# Fitting a nanobody to a helical phage protein

A methionine at the very start of the target's chain marked one edge of an otherwise mostly helical binding site. The target was a phage protein from Lactobacillaceae, and the binder was a nanobody.

Target sequence: MSDDELLLILKTNLGISSTTRDTYLKPLLKSTRDELVNQKGIPVDDVTSEMFLVDLTAFRYRNRGEGVMPRNLAYRLHNLMIHRQGEQSRAASTDGGGD

Starting nanobody: QVQLVESGGGLVQAGGSLRLSCAVSGRIDDTFSMGWFRQAPGKEREFVATILWIVDKALYADSVKGRFTISRDTAKNMVFLQMNSLKIEDTALYYCAVRGGYFFQFLESKDGYNYWGQGTQVTVSS

Predicted complex (target, then binder):
């Protein structure tokens, strides 16, 4: 999804119908994406990971970037990281000259 | 007050095609996604496909990816499932489901859907 599409979903999550907070929401969405990609190694390239990005961004907006990640977000993050590690392990095995 | 009505089920030979339709009767504020789940006899209801309502993006179960296509008509509050290359394993009762309002869970989780239809039977014969 494009950043404009993700912003639309984010605003729906937050119950925001105006553009008055877009100047804040756009950079927040971008910085959250950059963290997932660059620090956690999650490429945010499918609907499942993109929905996680939106929900994490919404959480940070509501809590001003503070607070303990809710259990459902922590579980989703863990599953995204496990899925990526599993893909890396399978790729390394096939590169080793076989299945 | 809100009813989801599935249609388009039936008997079809393996390799064939079928198109399911789901119409929402009444109004659901803040429709977030609409999708399809299926339940074979003696099994739990499983995710098939869902579509995000406002951005027209779809998610599919791995078992149907490339064979099934979900689409929407926002003006009519309808969702469709085009099922191609049907297999005997696709035999199930197919449920339409709507996620209205806040998103708490994975799009593929049945627990995130708060409106359900009665289901339409799809039977695939050899």
């Amino acid at each position: 999804m494009s950043d404009d599409e993700l912003l639309l979903i984010l605003k729906t999550n937050l119950g925001i119908s105006s553009t008055t907070r877009d100047t804040y929401l756009k950079p927040l969405l971008k910085s959250t994406r950059d963290e997932l990609v660059n620090q956690k190694g999650i490429p945010v390239d499918d609907v499942t990971s993109e929905m996680f990005l939106v929900d994490l961004t919404a959480f940070r907006y509501r809590n001003r970037g503070e607070g303990v990640m809710p259990r459902n977000l922590a579980y989703r993050l863990h599953n995204l990281m496990i899925h990526r590690q599993g893909e890396q392990s399978r790729a390394a095995s096939t590169d080793g000259g076989g299945d | 007050q809100v009813q989801l009505v599935e249609s388009g089920g039936g008997l079809v030979q393996a390799g064939g095609s079928l198109r399911l339709s789901c119409a929402v009767s009444g109004r659901i504020d803040d429709t977030f996604s609409m999708g399809w789940f299926r339940q074979a006899p003696g099994k739990e209801r499983e995710f098939v496909a869902t579509i995000l309502w406002i951005v027209d993006k779809a998610l599919y179960a791995d078992s149907v990816k490339g064979r099934f296509t979900i689409s929407r008509d926002t003006a009519k509050n309808m969702v469709f499932l085009q099922m191609n290359s049907l297999k005997i394993e696709d035999t199930a009762l197919y449920y339409c489901a709507v996620r209205g309002g806040y998103f708490f869970q994975f799009l593929e989780s049945k627990d995130g859907y708060n409106y359900w239809g009665q289901g339409t039977q799809v039977t695939v014969s050899s």

A script chose substitutions and applied them to the best design so far, called the parent sequence. All structures and binding changes were computed by a model, not measured. Residues are numbered sequentially along each chain rather than by an antibody scheme.

## 1. Phe104Tyr/Leu107Asn

In CDR3, the nanobody's third binding loop, Phe104 made a backbone hydrogen bond to target Asn72, and Leu107 rested against target Met51. The variant was a poorer predicted binder, and the model could not place it reliably. Both substitutions added polarity, which may have suited this partly hydrophobic surface badly.

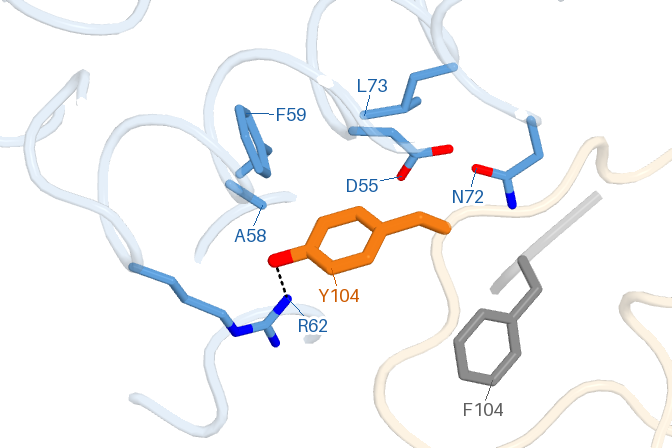
Phe104Tyr near target Phe59, Asn72 and Leu73, with the old side chain in gray, the new one in orange and target residues in blue. These views use one predicted model apiece and draw its polar contacts as dashes; the text follows the consensus of the predictions, so the two can differ.

## 2. Lys57Arg/Phe106Gly

Lys57 in CDR2 lay against target Met1, while Phe106 in CDR3 touched target Tyr75 and Arg76. Predicted affinity increased, and this variant became the parent sequence.

Arg57 kept the Met1 contact and added a salt bridge to target Glu5. Gly106 only grazed Arg76, but nanobody Phe104 moved its backbone hydrogen bond there and reached target Pro70, while nanobody Phe32 met target Asn13. The charge pair, a less crowded CDR3, or both could have been responsible.

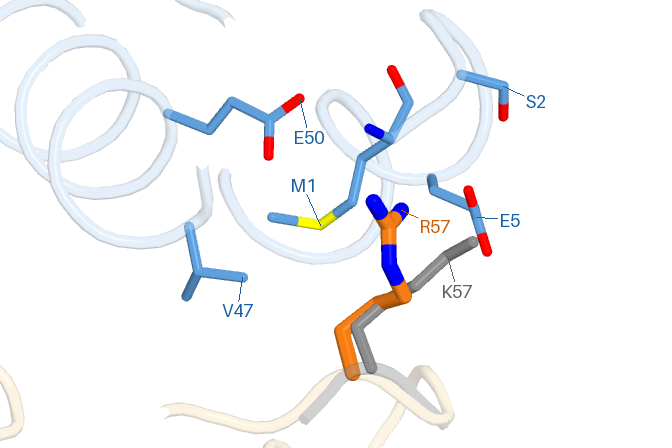
Lys57Arg near target Met1, Glu5 and Glu50.

## 3. Tyr102Val

Tyr102 in CDR3 leaned on target Asn13 and Arg62. The substitution was predicted to be neutral and was not kept. Valine found no consistent partner, and nanobody Ile54 lost target Ile9, suggesting that these contacts contributed little at this stage.

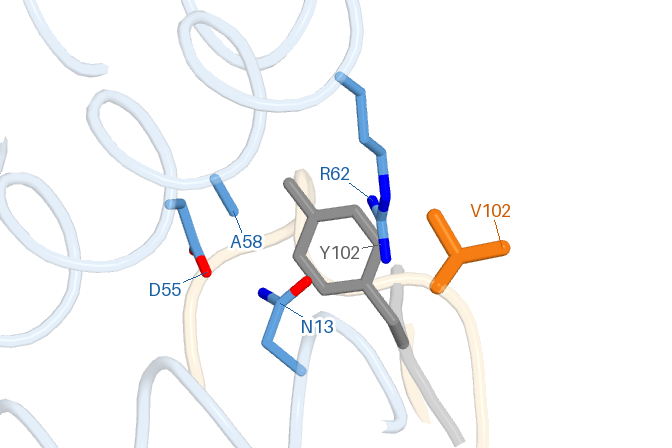
Tyr102Val with target Asn13, Asp55, Ala58 and Arg62.

## 4. Arg57Leu/Phe104Ile

Nanobody Arg57 paired with target Glu5, and Phe104 sat among target Phe59, Pro70 and Leu73. The result was a large predicted loss, with no trustworthy binding geometry. Removing either the charge or the aromatic ring might have explained it.

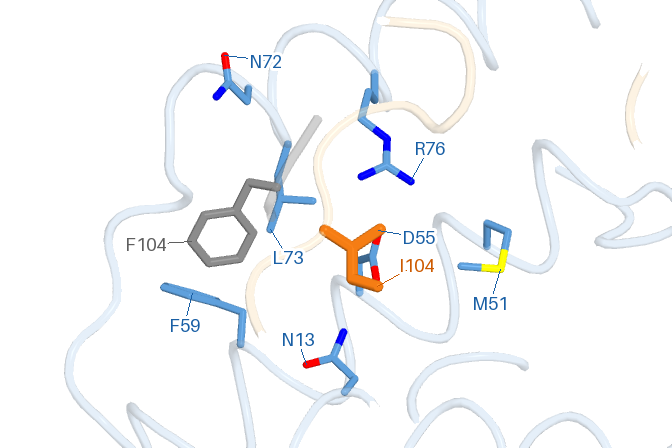
Phe104Ile, overlaid on the parent's pose, near target Phe59, Leu73 and Arg76.

## 5. Phe103Gly/Leu107Phe

In CDR3, Phe103 brushed target Asp55, and Leu107 contacted target Met51. By the model, this variant was far less likely to bind, and its placement was uncertain. Glycine may have loosened the loop, or the larger ring may have fitted poorly against Met51.

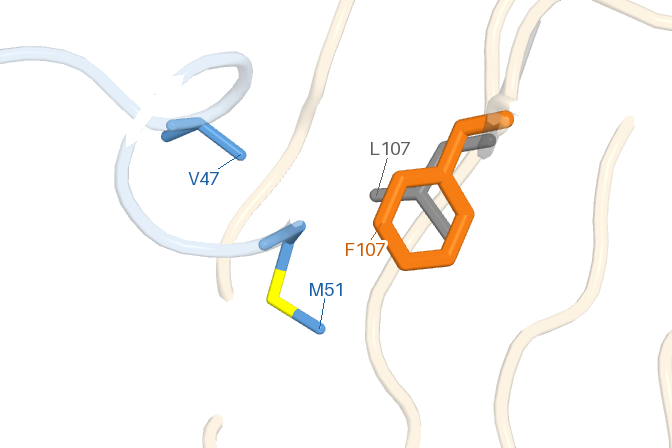
Leu107Phe beside target Val47 and Met51.

## 6. Gly106Tyr/Leu107Val

Nanobody Gly106 lay just within reach of target Arg76, and Leu107 rested on target Met51. Predicted affinity decreased sharply, and no convincing complex emerged. Tyrosine could have crowded the loop, while the shorter valine could have fallen short of Met51.

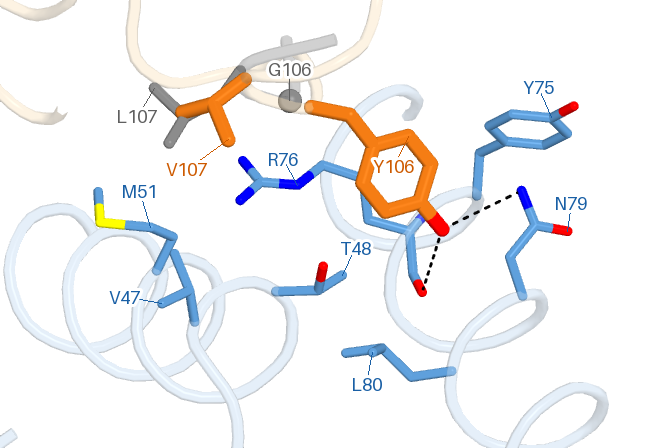
Gly106Tyr/Leu107Val near target Met51, Tyr75 and Arg76.

## 7. Ala58Leu/Gly106Gln

The nanobody's Ala58, in CDR2, skimmed target Val47, and its Gly106 skimmed target Arg76. The pair of substitutions was predicted to be deleterious.

Leu58 remained peripheral, while Gln106 settled against Arg76 and nanobody Tyr102 gained hydrogen bonds to target Asn13 and Asp55. However, nanobody Phe104 traded target Phe59 and Pro70 for Asp55, and nanobody Phe32 left Asn13. The new polar contacts perhaps failed to repay the lost hydrophobic packing.

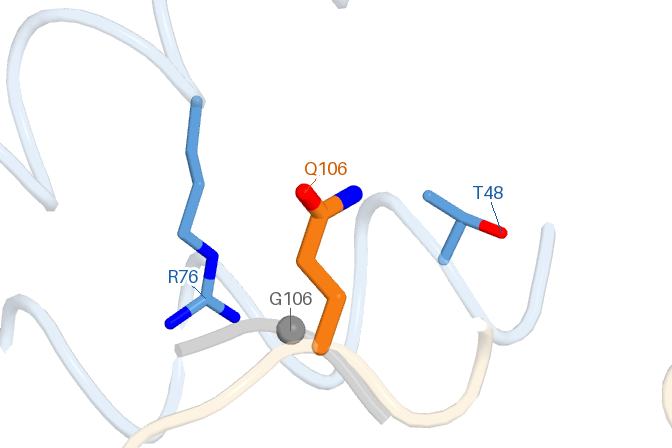
Gly106Gln with target Thr48 and Arg76.

## 8. Gln105Leu

Gln105 in CDR3 made glancing contact with target Asn72 and Arg76. Predicted affinity was essentially unchanged, so the parent sequence stayed. Leucine rested against Asn72, but a hydrocarbon probably had little to gain from that polar side chain.

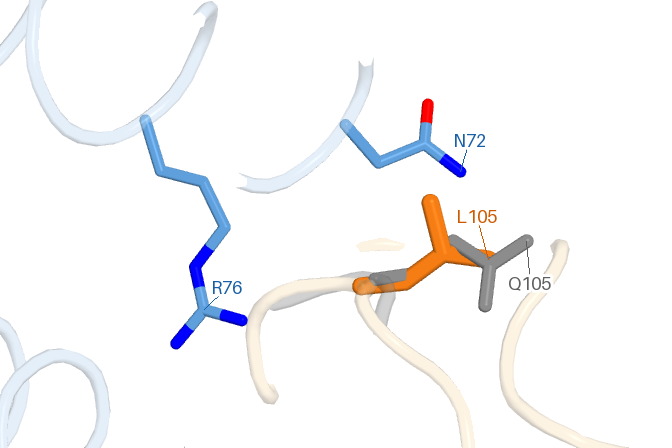
Gln105Leu beside target Asn72 and Arg76.

## 9. Arg57His

Nanobody Arg57 touched target Met1 and formed the salt bridge to target Glu5. Histidine made a poorer predicted binder. It retained Met1 but offered Glu5 only a hydrogen bond, and nanobody Ile54 lost target Ile9. Being shorter and mostly uncharged, histidine was probably an incomplete stand-in for arginine.

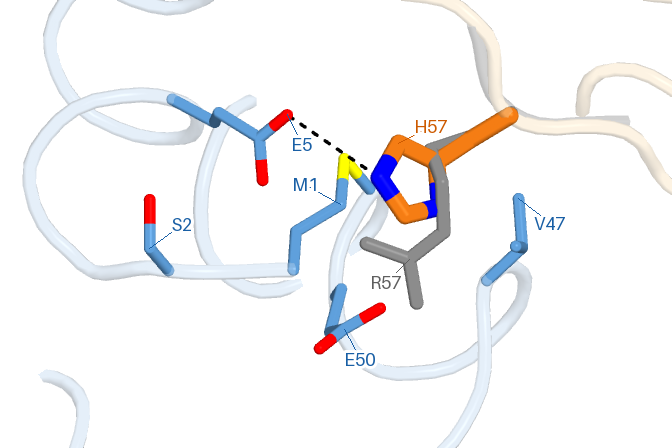
Arg57His near target Met1, Ser2 and Glu5.

## 10. Phe103Ile

Phe103 in CDR3 had only marginal contact with target Asp55. Isoleucine brought a predicted gain and was carried forward.

Ile103 itself scarcely reached target Asp55 and Arg76. Its neighbor Tyr102, however, exchanged packing against target Asn13 for hydrogen bonds to it, including a backbone-to-backbone bond, and met target Leu14. Isoleucine branches close to the backbone, so it may have helped by shaping the loop.

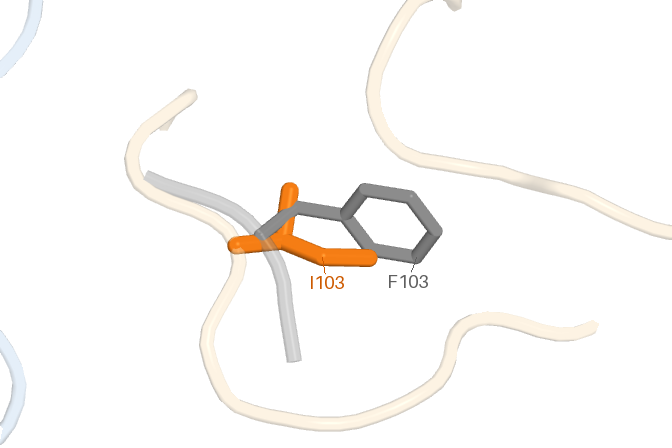
Phe103Ile, with no target residue close enough to be drawn.

## 11. Arg57Leu

In the new parent sequence, Arg57 still engaged target Met1 and Glu5. Leucine alone caused a large predicted loss and left the model unsure where the nanobody sat. Leucine can form neither a salt bridge nor a side-chain hydrogen bond, so this result, alongside the milder one for histidine, suggested that Glu5 needed a polar partner.

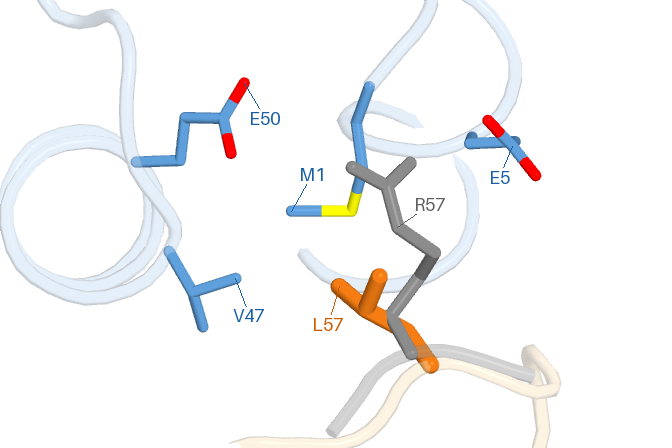
Arg57Leu with target Met1, Glu5, Val47 and Glu50.

## 12. Phe32Tyr/Ala58Ile

Phe32 in CDR1 lay against target Ile9, Asn13 and Met51, while nanobody Ala58 grazed target Val47. The variant was a much poorer predicted binder.

Tyr32 kept those contacts and hydrogen-bonded to Asn13, and Ile58 stayed marginal. Nanobody Tyr102 lost its bonds to Asn13 and its contact with target Leu14. Nanobody Arg99 paired with target Asp55 but also approached the positive target Arg76. Competition for Asn13 may have hurt, although neither substitution was tested alone.

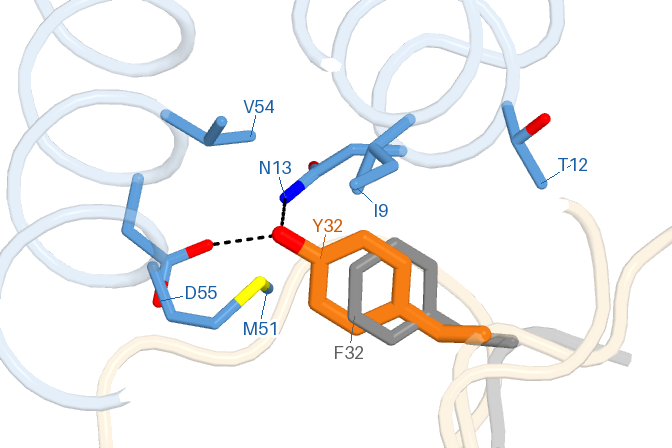
Phe32Tyr among target Ile9, Asn13, Met51 and Asp55.

## 13. Phe32Leu/Arg57Tyr

These substitutions replaced the nanobody's ring against target Ile9, Asn13 and Met51, and its charged partner for target Glu5. They were predicted to be strongly deleterious, and no dependable pose was found. Given the earlier variants at position 57, losing arginine could have been enough, leaving the effect of Leu32 unknown.

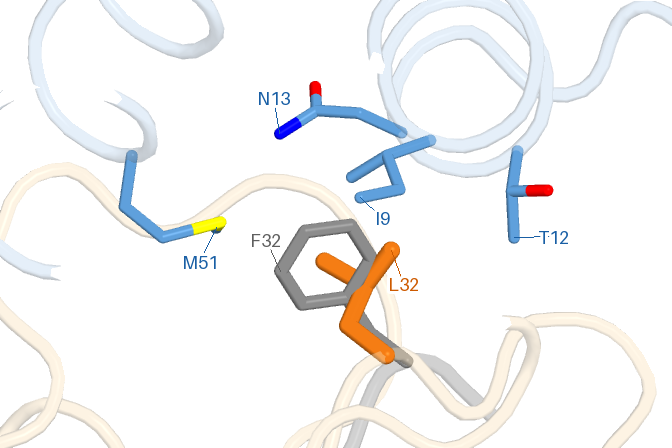
Phe32Leu near target Ile9, Thr12, Asn13 and Met51.

## 14. Phe32Gly/Gly101Thr

Nanobody Phe32 covered target Ile9, Asn13 and Met51, and Gly101 in CDR3 lightly touched Asn13. Predicted affinity increased, and both substitutions entered the parent sequence.

Gly32 made no lasting contact, whereas Thr101 packed against Asn13. Nanobody Tyr102 lost its backbone-to-backbone bond there and its contact with target Leu14, and nanobody Arg99 drew near target Arg76. Removing the ring may have made room for threonine, but the contacts alone did not explain the gain.

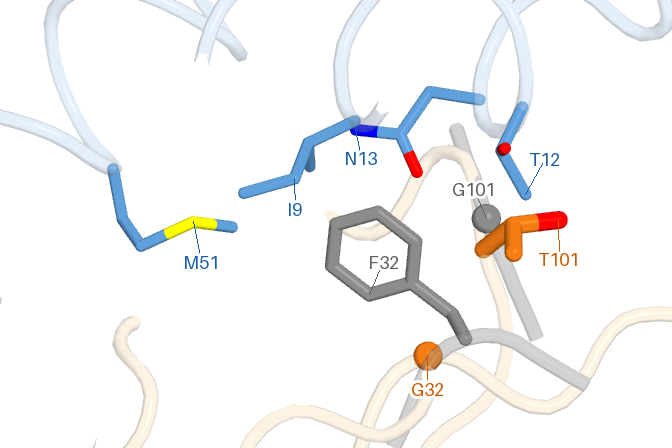
Phe32Gly/Gly101Thr with target Ile9, Thr12, Asn13 and Met51.

## 15. Gln105Leu

By now, nanobody Gln105 rested more fully against target Asn72. The previously neutral substitution gave a predicted loss. Leucine kept that contact, and the like-charge approach of nanobody Arg99 to target Arg76 disappeared, so the contacts offered no clear cause. Glutamine's polar amide may have mattered more in this version of the loop.

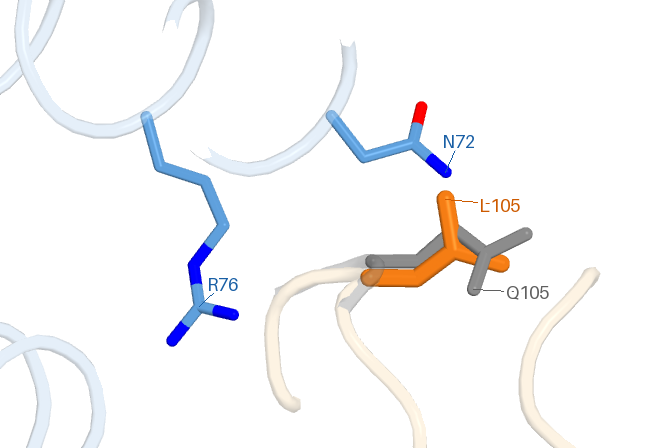
Gln105Leu next to target Asn72 and Arg76.

## 16. Phe104Asn

Nanobody Phe104 nestled among target Asp55, Phe59, Pro70 and Leu73, with a backbone hydrogen bond to target Arg76. The model rated the variant far less likely to bind. Asparagine preserved only that bond and the Leu73 contact, and nanobody Tyr102 lost target Ala58. A small polar side chain apparently could not fill the ring's place.

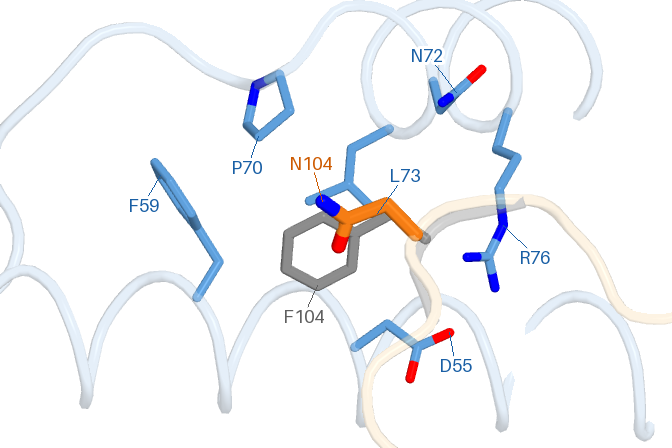
Phe104Asn among target Asp55, Phe59, Pro70 and Leu73.

## The final design

Variant 14 was the best overall, and a far better predicted binder than the starting nanobody, with a confidently modelled interface. It carried Phe32Gly/Lys57Arg/Gly101Thr/Phe103Ile/Phe106Gly.

Final nanobody: QVQLVESGGGLVQAGGSLRLSCAVSGRIDDTGSMGWFRQAPGKEREFVATILWIVDRALYADSVKGRFTISRDTAKNMVFLQMNSLKIEDTALYYCAVRGTYIFQGLESKDGYNYWGQGTQVTVSS

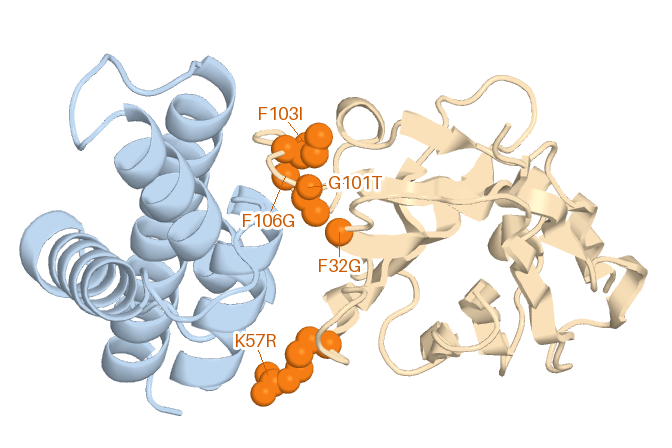
The final complex, with the target in pale blue, the nanobody in pale orange and side chains that differ from the start as orange spheres.

## What this target wanted from a binder

The predictions favored two anchors, each supported by single substitutions. One was arginine at nanobody position 57, lying along target Met1 and pairing with Glu5. The other was phenylalanine at 104, set against target Phe59, Pro70 and Leu73. Around them, nanobody Leu52, Ile54, Val55 and Leu107 covered a hydrophobic surface formed by target Met1, Leu8, Ile9 and Met51.

Elsewhere in the nanobody, the model preferred isoleucine over phenylalanine at 103 and, in the final loop, glutamine over leucine at 105. It also favored Gly32 together with Thr101 beside target Asn13, and Gly106 together with Arg57, though these glycines were never tested alone.

The predictions argued against uncharged residues at 57 and a small polar residue at 104. Every variant that replaced Leu107 or restored bulk at 106 also lost predicted affinity, always with another substitution present. Extra hydrogen bonds were no guarantee of a predicted gain when they came at the expense of existing contacts.